User: The target here is an SseB family protein from Nocardia, and the sequence may be just one domain of it. The binder is a 94-residue helical minibinder.
Target sequence: MGDEDGVARFRSEVAAFYAGFGQSELLVSAFRDAVLFVPLTGDDRIFTSEVGGVHWICAFTSVEELAAYWQRRGAVTPPREYRYHTLRGDRLAEYAAGRAKPTGVMVDAVGTTPMAFPPAIQEDQKGTATVGVV
Starting design: NIEKLFEKLIKMVENGEFDRKEFMNVFKKILKRIKKYLSEGALRFFRYYFEWAFVILEGEDEDEDDDDEDERNEILRALVRQIAAQISNLYPKQ

Predicted structure:
Amino acid sequence: MGDEDGVARFRSEVAAFYAGFGQSELLVSAFRDAVLFVPLTGDDRIFTSEVGGVHWICAFTSVEELAAYWQRRGAVTPPREYRYHTLRGDRLAEYAAGRAKPTGVMVDAVGTTPMAFPPAIQEDQKGTATVGVV
Amino acid sequence: NIEKLFEKLIKMVENGEFDRKEFMNVFKKILKRIKKYLSEGALRFFRYYFEWAFVILEGEDEDEDDDDEDERNEILRALVRQIAAQISNLYPKQ
Repeated sequence: MGDEDGVARFRSEVAAFYAGFGQSELLVSAFRDAVLFVPLTGDDRIFTSEVGGVHWICAFTSVEELAAYWQRRGAVTPPREYRYHTLRGDRLAEYAAGRAKPTGVMVDAVGTTPMAFPPAIQEDQKGTATVGVV
Repeated sequence: NIEKLFEKLIKMVENGEFDRKEFMNVFKKILKRIKKYLSEGALRFFRYYFEWAFVILEGEDEDEDDDDEDERNEILRALVRQIAAQISNLYPKQ
């Protein structure tokens, strides 16, 4: 569950970022290629969390991270068959960008190395999102 | 210096009991300190993340449930950790 090609590179880029070697362009590229677990509501819609007027799609690199998130929320135990969809990061980014309200993606929110991708409110920030340029 | 300021922010969020005014003051100190070391791209990145952190902090009020507060803290923790990692990439190299 986490040794698949679809998430291994993303995890590696996240780890590199936290260790001080990261490059934002590689991280964004790895995110777009990652296959992530995305929780669904009971109506089979992508679960989002609303904080401060920003909607956050909670995505996860593994079922373990998804389960930890549910446990951390303290909610009633999720259905025995937790409902999720596996989506590539580029599709998730397209979905987030298409929403009427500002929507970001938070990956592994309760993990040891969470990674936030805030809303692309300034659409022309692609190069500047790689702020590791020094 | 900056690392200590980031560690302070992270601990505030991880404890779940933090003074929002103190949090904002520390944020402002960090921003003031890093502006002179960073490219325009890096400044835009940090400003973007700081602005979202400010929105989260200033947008909360009596509308928050206990569950909403936990979610806000998890988002803030992630943003602060991500910013700290970015600063570590930039600051140690000076």
What does the site look like?

Reply: It is a mostly greasy surface with some polar and charged spots. Strands supply Val51, Val54, Trp56, Cys58, Met106 and Ala116, along with Ser49. Helices add Phe17, Tyr18, Tyr69, Arg72 and Arg73. Loops bring glycines such as Gly20 and Gly22, the prolines Pro102, Pro114, Pro118 and Pro119, and Ile121 and Val131. Both the structures and the binding outcomes we discuss are computed, and none has been measured.

User: Start with E51F, on the binder's helix 3. The starting design has no pose the model trusts, so I can't say what Glu51 touches. Would the E51F variant hurt the binder's grip on the target?

Reply: No, it is predicted to improve it, so Phe51 is carried forward. The binder now has a confident modelled pose, in which Phe51 just grazes the target's Ile121. A greasy ring probably suits that neighbor better than a charged side chain, though so light a contact explains little.

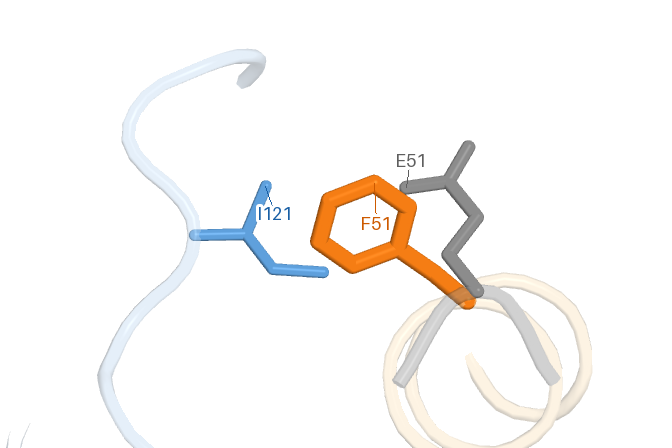
E51F on the binder, with the old side chain in gray, the new one in orange and the target's Ile121 in blue. These views use one predicted model apiece and draw its polar contacts as dashes; the text goes by what most predictions agree on, which may be fewer bonds.

User: Next is Y48M, also on helix 3. The side chain of Tyr48 hydrogen-bonds to the target's backbone at Pro118, Pro119 and Gly132, and its ring lies against those residues and Ile121. Does Y48M undermine what the best design so far already does well against the target?

Reply: Yes, the predictions say it undermines it, and Tyr48 stays. The model no longer places the binder with confidence, so there are no new contacts to read. Methionine is greasy but has no hydroxyl, so it probably can't replace those hydrogen bonds.

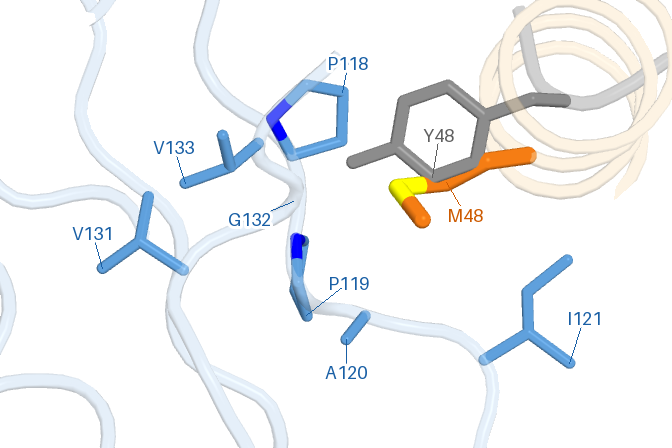
Y48M beside the target's Pro118, Pro119, Ile121 and Gly132.

User: Now two substitutions together, Y49I and A78H. Tyr49 on helix 3 hydrogen-bonds to the target's backbone at Ala116 and rests on Pro118 and Val131. Ala78 on helix 4 sits against Met106 and Pro114. For binding to the target, is the Y49I and A78H variant an upgrade or a downgrade?

Reply: A downgrade, and a large one by prediction, so neither is kept. The confident pose is gone. Isoleucine has no hydroxyl or ring, and histidine is bulkier and more polar than alanine. Either could be at fault, and this round can't separate them.

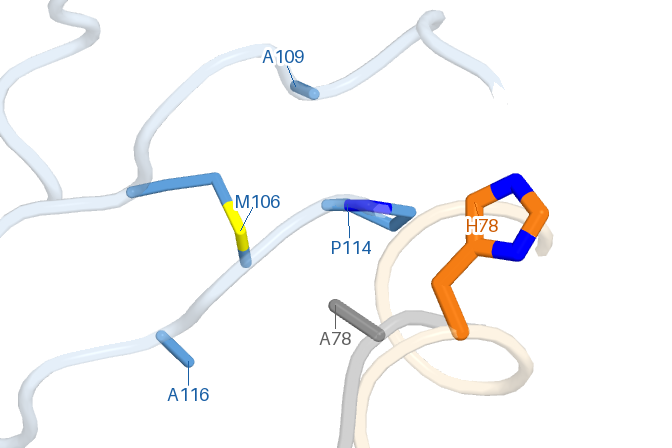
A78H near the target's Met106 and Pro114.

User: Then take Y49I alone, with Ala78 left in place. Tyr49 has the same contacts as before. Is it a gain, a loss or neutral with respect to binding?

Reply: Loss, again predicted to be large, and the best design so far is unchanged. The pose is lost here too, so Y49I is enough to do the damage by itself. Losing both the ring and the hydroxyl is the likely reason. What A78H does remains unknown.

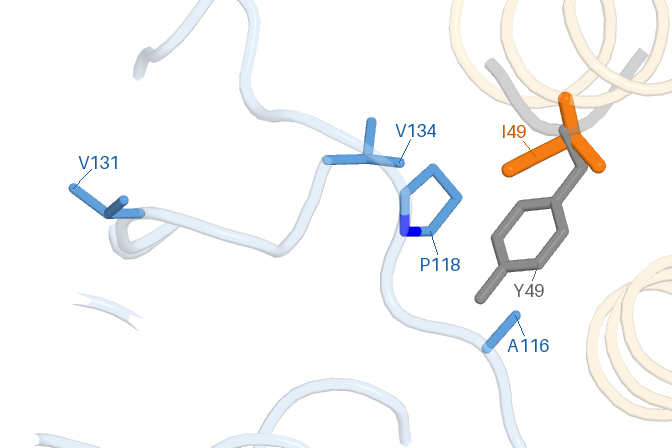
Y49I alone, near the target's Ala116, Pro118 and Val131.

User: What about Y49F, which keeps the ring and drops only the hydroxyl? Tyr49 still starts with its hydrogen bond to Ala116 and its contacts with Pro118 and Val131. Would this variant hurt the binder's grip on the target?

Reply: Yes, it is expected to weaken binding, though less drastically than Y49I, and Tyr49 stays. Phe49 still rests on Pro118 but loses Val131 and the hydrogen bond. Nearby, Trp52 picks up Pro102, while Tyr48 loses Gly132 and Ile75 loses Val51. The ring seems to preserve part of the interface, and the missing hydroxyl may account for part of the loss.

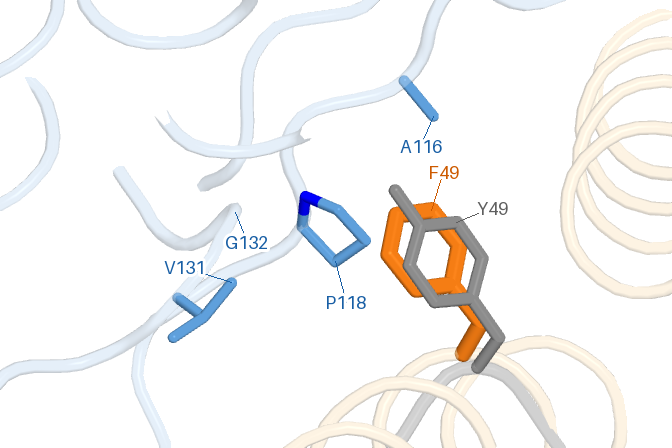
Y49F near the target's Ala116, Pro118 and Val131.

User: Another pair: D66K and N89K, both on helix 4. Asp66 has no lasting contact with the target. Asn89 hydrogen-bonds to the target's backbone at Gly20 and sits against that residue. Does the pair undermine what the best design so far already does well?

Reply: No, it is predicted to build on it, and both lysines are carried forward. Lys89 stays against Gly20 but now hydrogen-bonds to the backbone at Gly22. Lys66 still has no lasting contact, and Ile75 loses Val51. Lysine's longer side chain may explain the new reach at 89, but the two substitutions can't be credited separately.

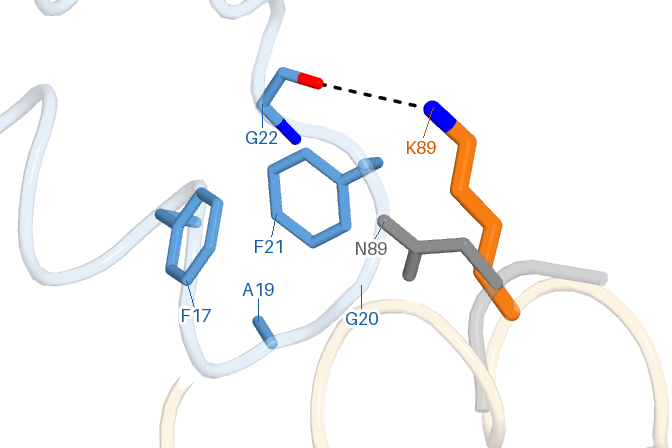
N89K near the target's Gly20 and Gly22.

User: Now I75W, on helix 4. Ile75 lies against the target's Trp56 and Met106. Is the I75W variant an upgrade or a downgrade for binding?

Reply: A downgrade, predicted to be large, so Ile75 stays. No confident pose survives. Tryptophan is much bigger than isoleucine, and the space beside Trp56 and Met106 probably can't take it.

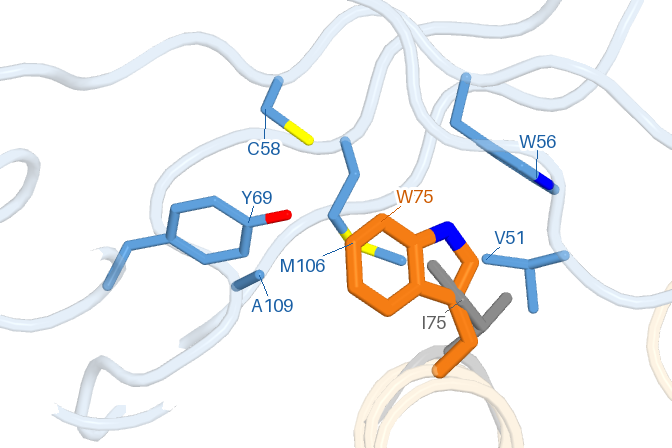
I75W near the target's Trp56 and Met106.

User: Perhaps a somewhat smaller ring does better. I75Y starts from the same contacts with Trp56 and Met106. How would you label it: gain, loss or neutral?

Reply: Loss, by prediction, though a milder one than I75W. Ile75 is kept. Tyr75 touches Val51, Trp56 and Met106, and Tyr48 gains Val131, so the contact list looks fuller and doesn't explain the result. Bulk is again a plausible problem, since both larger rings fare worse than isoleucine.

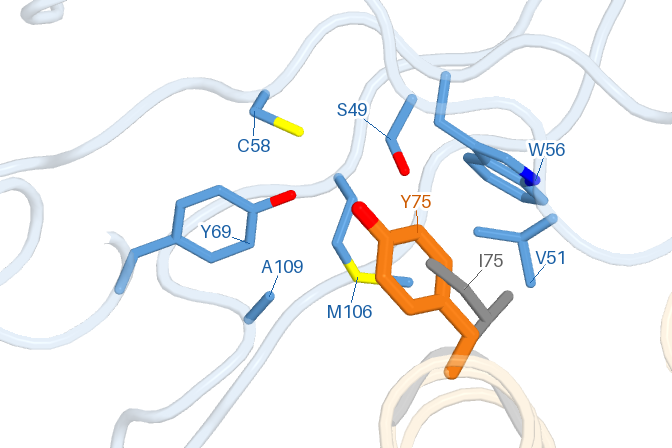
I75Y near the target's Val51, Trp56 and Met106.

User: Back to helix 3 for F45I. Phe45 rests on the target's Phe17 and Val134. Would the F45I variant hurt the binder's grip on the target?

Reply: No, binding is predicted to hold about steady, and with no improvement the design keeps Phe45. Ile45 has no lasting contact, but elsewhere Tyr48 reaches Val131, Ile75 reaches Val51 and Gln82 reaches Tyr18. Those may make up for the lost ring contact.

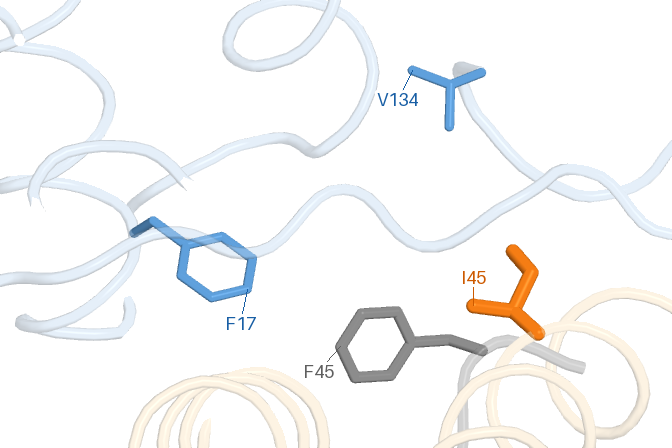
F45I near the target's Phe17 and Val134.

User: Two on helix 4 next: E74K and R81Q. Glu74 forms salt bridges with the target's Arg72 and Arg73 and sits against Val110. Arg81 lies against Tyr18 and hydrogen-bonds to the backbone at Thr112. Does the pair undermine what the best design so far does well?

Reply: No, it is predicted to keep pace, but it isn't carried forward. Lys74 keeps only Val110, since a positive side chain can't form a salt bridge with arginine. Gln81 touches Tyr18 and Pro114. Ile56 also loses Trp56, and Leu79 loses Ala116. The contacts don't show why binding holds despite all this.

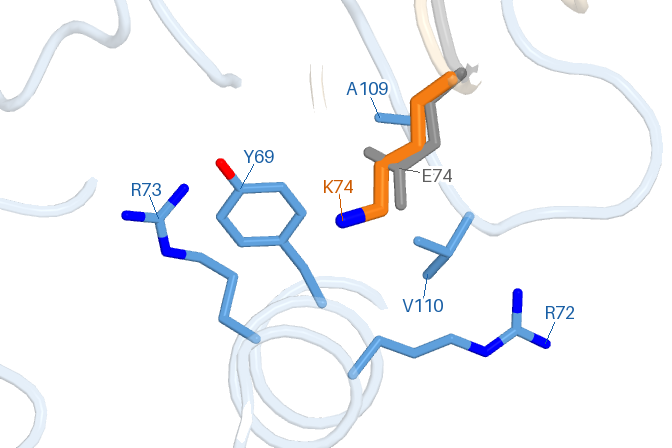
E74K near the target's Arg72, Arg73 and Val110.

User: Y49F returns, this time with W52Y. Tyr49 hydrogen-bonds to the backbone at Ala116 and rests on Pro118. Trp52, also on helix 3, covers the target's Val54, Pro118 and Pro119. Upgrade or downgrade?

Reply: A downgrade, and a large one in the predictions, so both original residues stay. The confident pose disappears. Y49F alone looked less harmful, which hints that W52Y adds to the damage, perhaps because tyrosine offers less greasy surface than tryptophan. The earlier test used a different parent design, so that is only a hint.

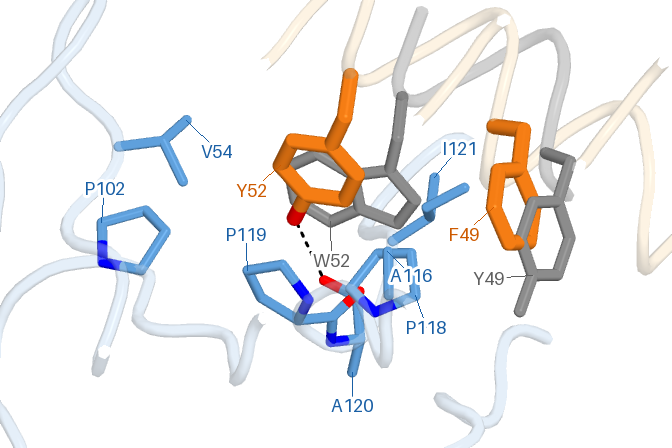
Y49F and W52Y near the target's Val54, Ala116, Pro118 and Pro119.

User: A subtler one: L79V, on helix 4. Leu79 sits against the target's Ala116. Gain, loss or neutral?

Reply: Loss, with a large predicted drop, and Leu79 is kept. Val79 only brushes Ala116. Ile75 gains Val51, but Arg77 loses its hydrogen bonds to the backbone at Ala109 and Gly111. Valine is shorter than leucine, so it probably fills this spot poorly.

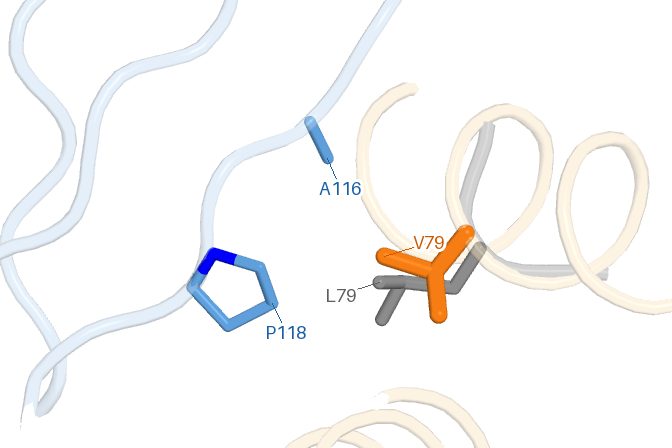
L79V near the target's Ala116 and Pro118.

User: Next, Y49L together with R77G. Tyr49 has its hydrogen bond to Ala116 and its contact with Pro118. Arg77, on helix 4, hydrogen-bonds to the backbone at Ala109 and Gly111 and rests on Pro114. Would this variant hurt the binder's grip?

Reply: Yes, it is expected to weaken binding badly, and neither substitution is kept. The model loses its confident pose. Leucine lacks tyrosine's ring and hydroxyl, and glycine has no side chain to replace arginine's contacts. Y49I alone was also very damaging, but the share due to R77G can't be separated.

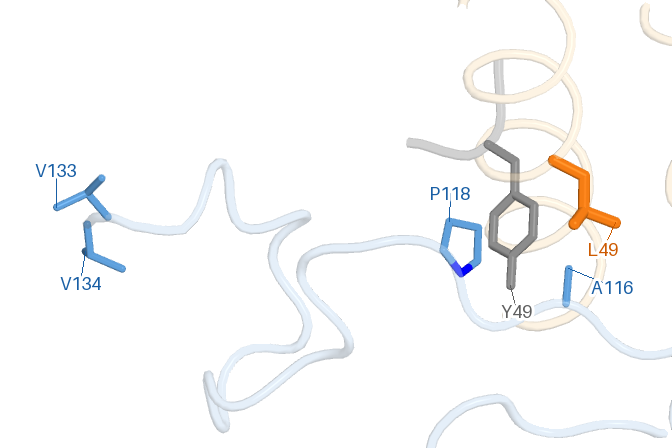
Y49L near the target's Ala116 and Pro118.

User: R20V is on helix 2, where Arg20 has no lasting contact with the target. Does it undermine what the best design so far already does well?

Reply: No, it is predicted to build on it, and Val20 is carried forward. Val20 doesn't touch the target either. Tyr48 gains Pro119 and Ile75 gains Val51, while Ile75 loses Met106 and Arg77 loses its backbone hydrogen bonds. That mixed exchange doesn't explain the improvement.

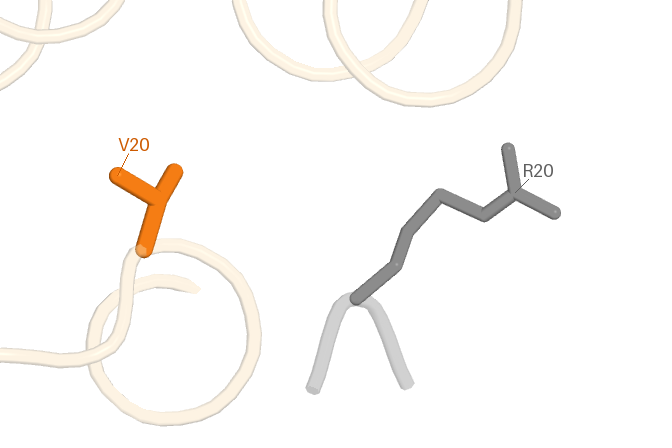
R20V, with the old binder laid onto the new pose and no target residue close enough to be drawn.

User: Now W52Q by itself. Trp52 covers Val54, Pro118 and Pro119 and hydrogen-bonds to the backbone at Pro119. Is it an upgrade or a downgrade?

Reply: A downgrade, predicted to be large, so Trp52 stays. No confident pose remains. Glutamine is polar and has no ring, so it is probably a poor cover for valine and two prolines.

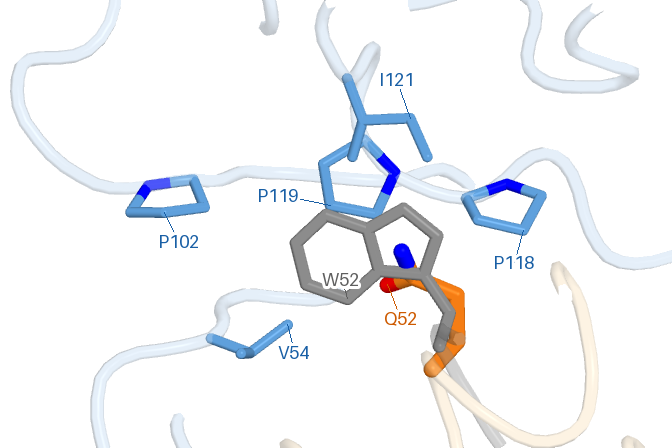
W52Q near the target's Val54, Pro118 and Pro119.

User: And E71L, on helix 4? Glu71 hydrogen-bonds to the target's Ser49 and Tyr69 and lies against Val51 and Arg73. Gain, loss or neutral?

Reply: Gain, by prediction, and Leu71 is carried forward. It rests on Val51 and Cys58. Nearby, Asp67 gains contact with Arg73, Asp68 forms a salt bridge with it, and Ile75 regains Met106. In exchange, Arg44 loses Val131, Tyr49 loses its hydrogen bond to Ala116, and Gln82 loses Ala116. A greasy side chain probably suits Val51 and Cys58 better than a charged one.

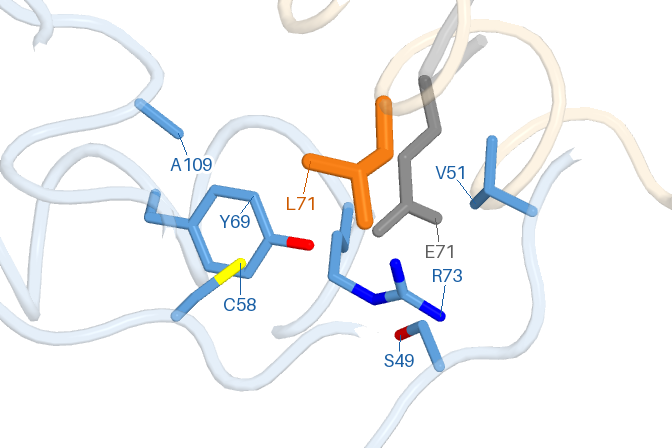
E71L near the target's Ser49, Val51, Cys58, Tyr69 and Arg73.

User: Which design is the overall best, then?

Reply: The one carrying E51F, D66K, N89K, R20V and E71L, which is predicted to be far better than the start.
Final design: NIEKLFEKLIKMVENGEFDVKEFMNVFKKILKRIKKYLSEGALRFFRYYFFWAFVILEGEDEDEDKDDEDLRNEILRALVRQIAAQISKLYPKQ

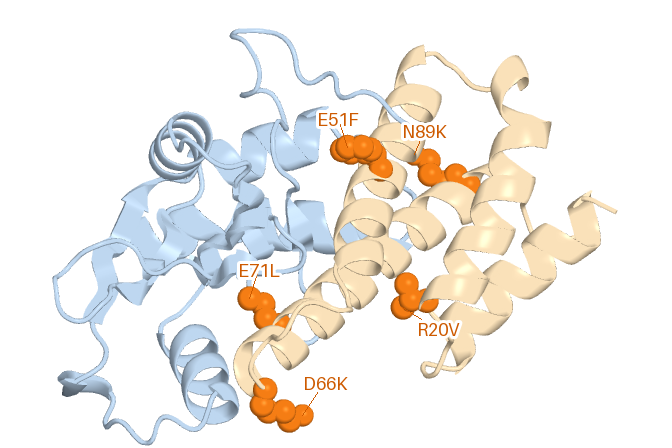
The whole final complex, with the target in pale blue, the binder in pale orange and the side chains that differ from the start as orange spheres.

User: What does this target want from a binder?

Reply: The predictions favor a greasy, well-fitted core with polar contacts around it. On helix 3, position 52 wants tryptophan against Val54 and the prolines: glutamine fails there, and tyrosine fails when paired with Y49F. Position 48 wants tyrosine, which combines a ring with hydrogen bonds to the backbone at Pro118 and Pro119. Tyrosine is also the best residue tried at 49, and losing the ring costs more than losing the hydroxyl. Its hydrogen bond is absent from the final model, though, so that bond's value is uncertain.

On helix 4, position 75 wants isoleucine, as larger rings do worse beside Trp56 and Met106. Position 79 wants leucine rather than the shorter valine, and 71 favors leucine over glutamate. Around the edge, Lys89 reaches the Gly20 and Gly22 loop, and Asp68 and Glu74 pair with the target's arginines. The benefit of Lys89 can't be separated from that of Lys66, and the E74K and R81Q pair made little difference, so the salt bridges at 74 may not be essential. Position 45 also tolerates change.

Phe51 and Val20 are favored too, but their contacts say little about why. Above all, avoid polar replacements at 52, loss of the ring at 49, oversized rings at 75 and trimming at 79. The separate effects of A78H and R77G remain open.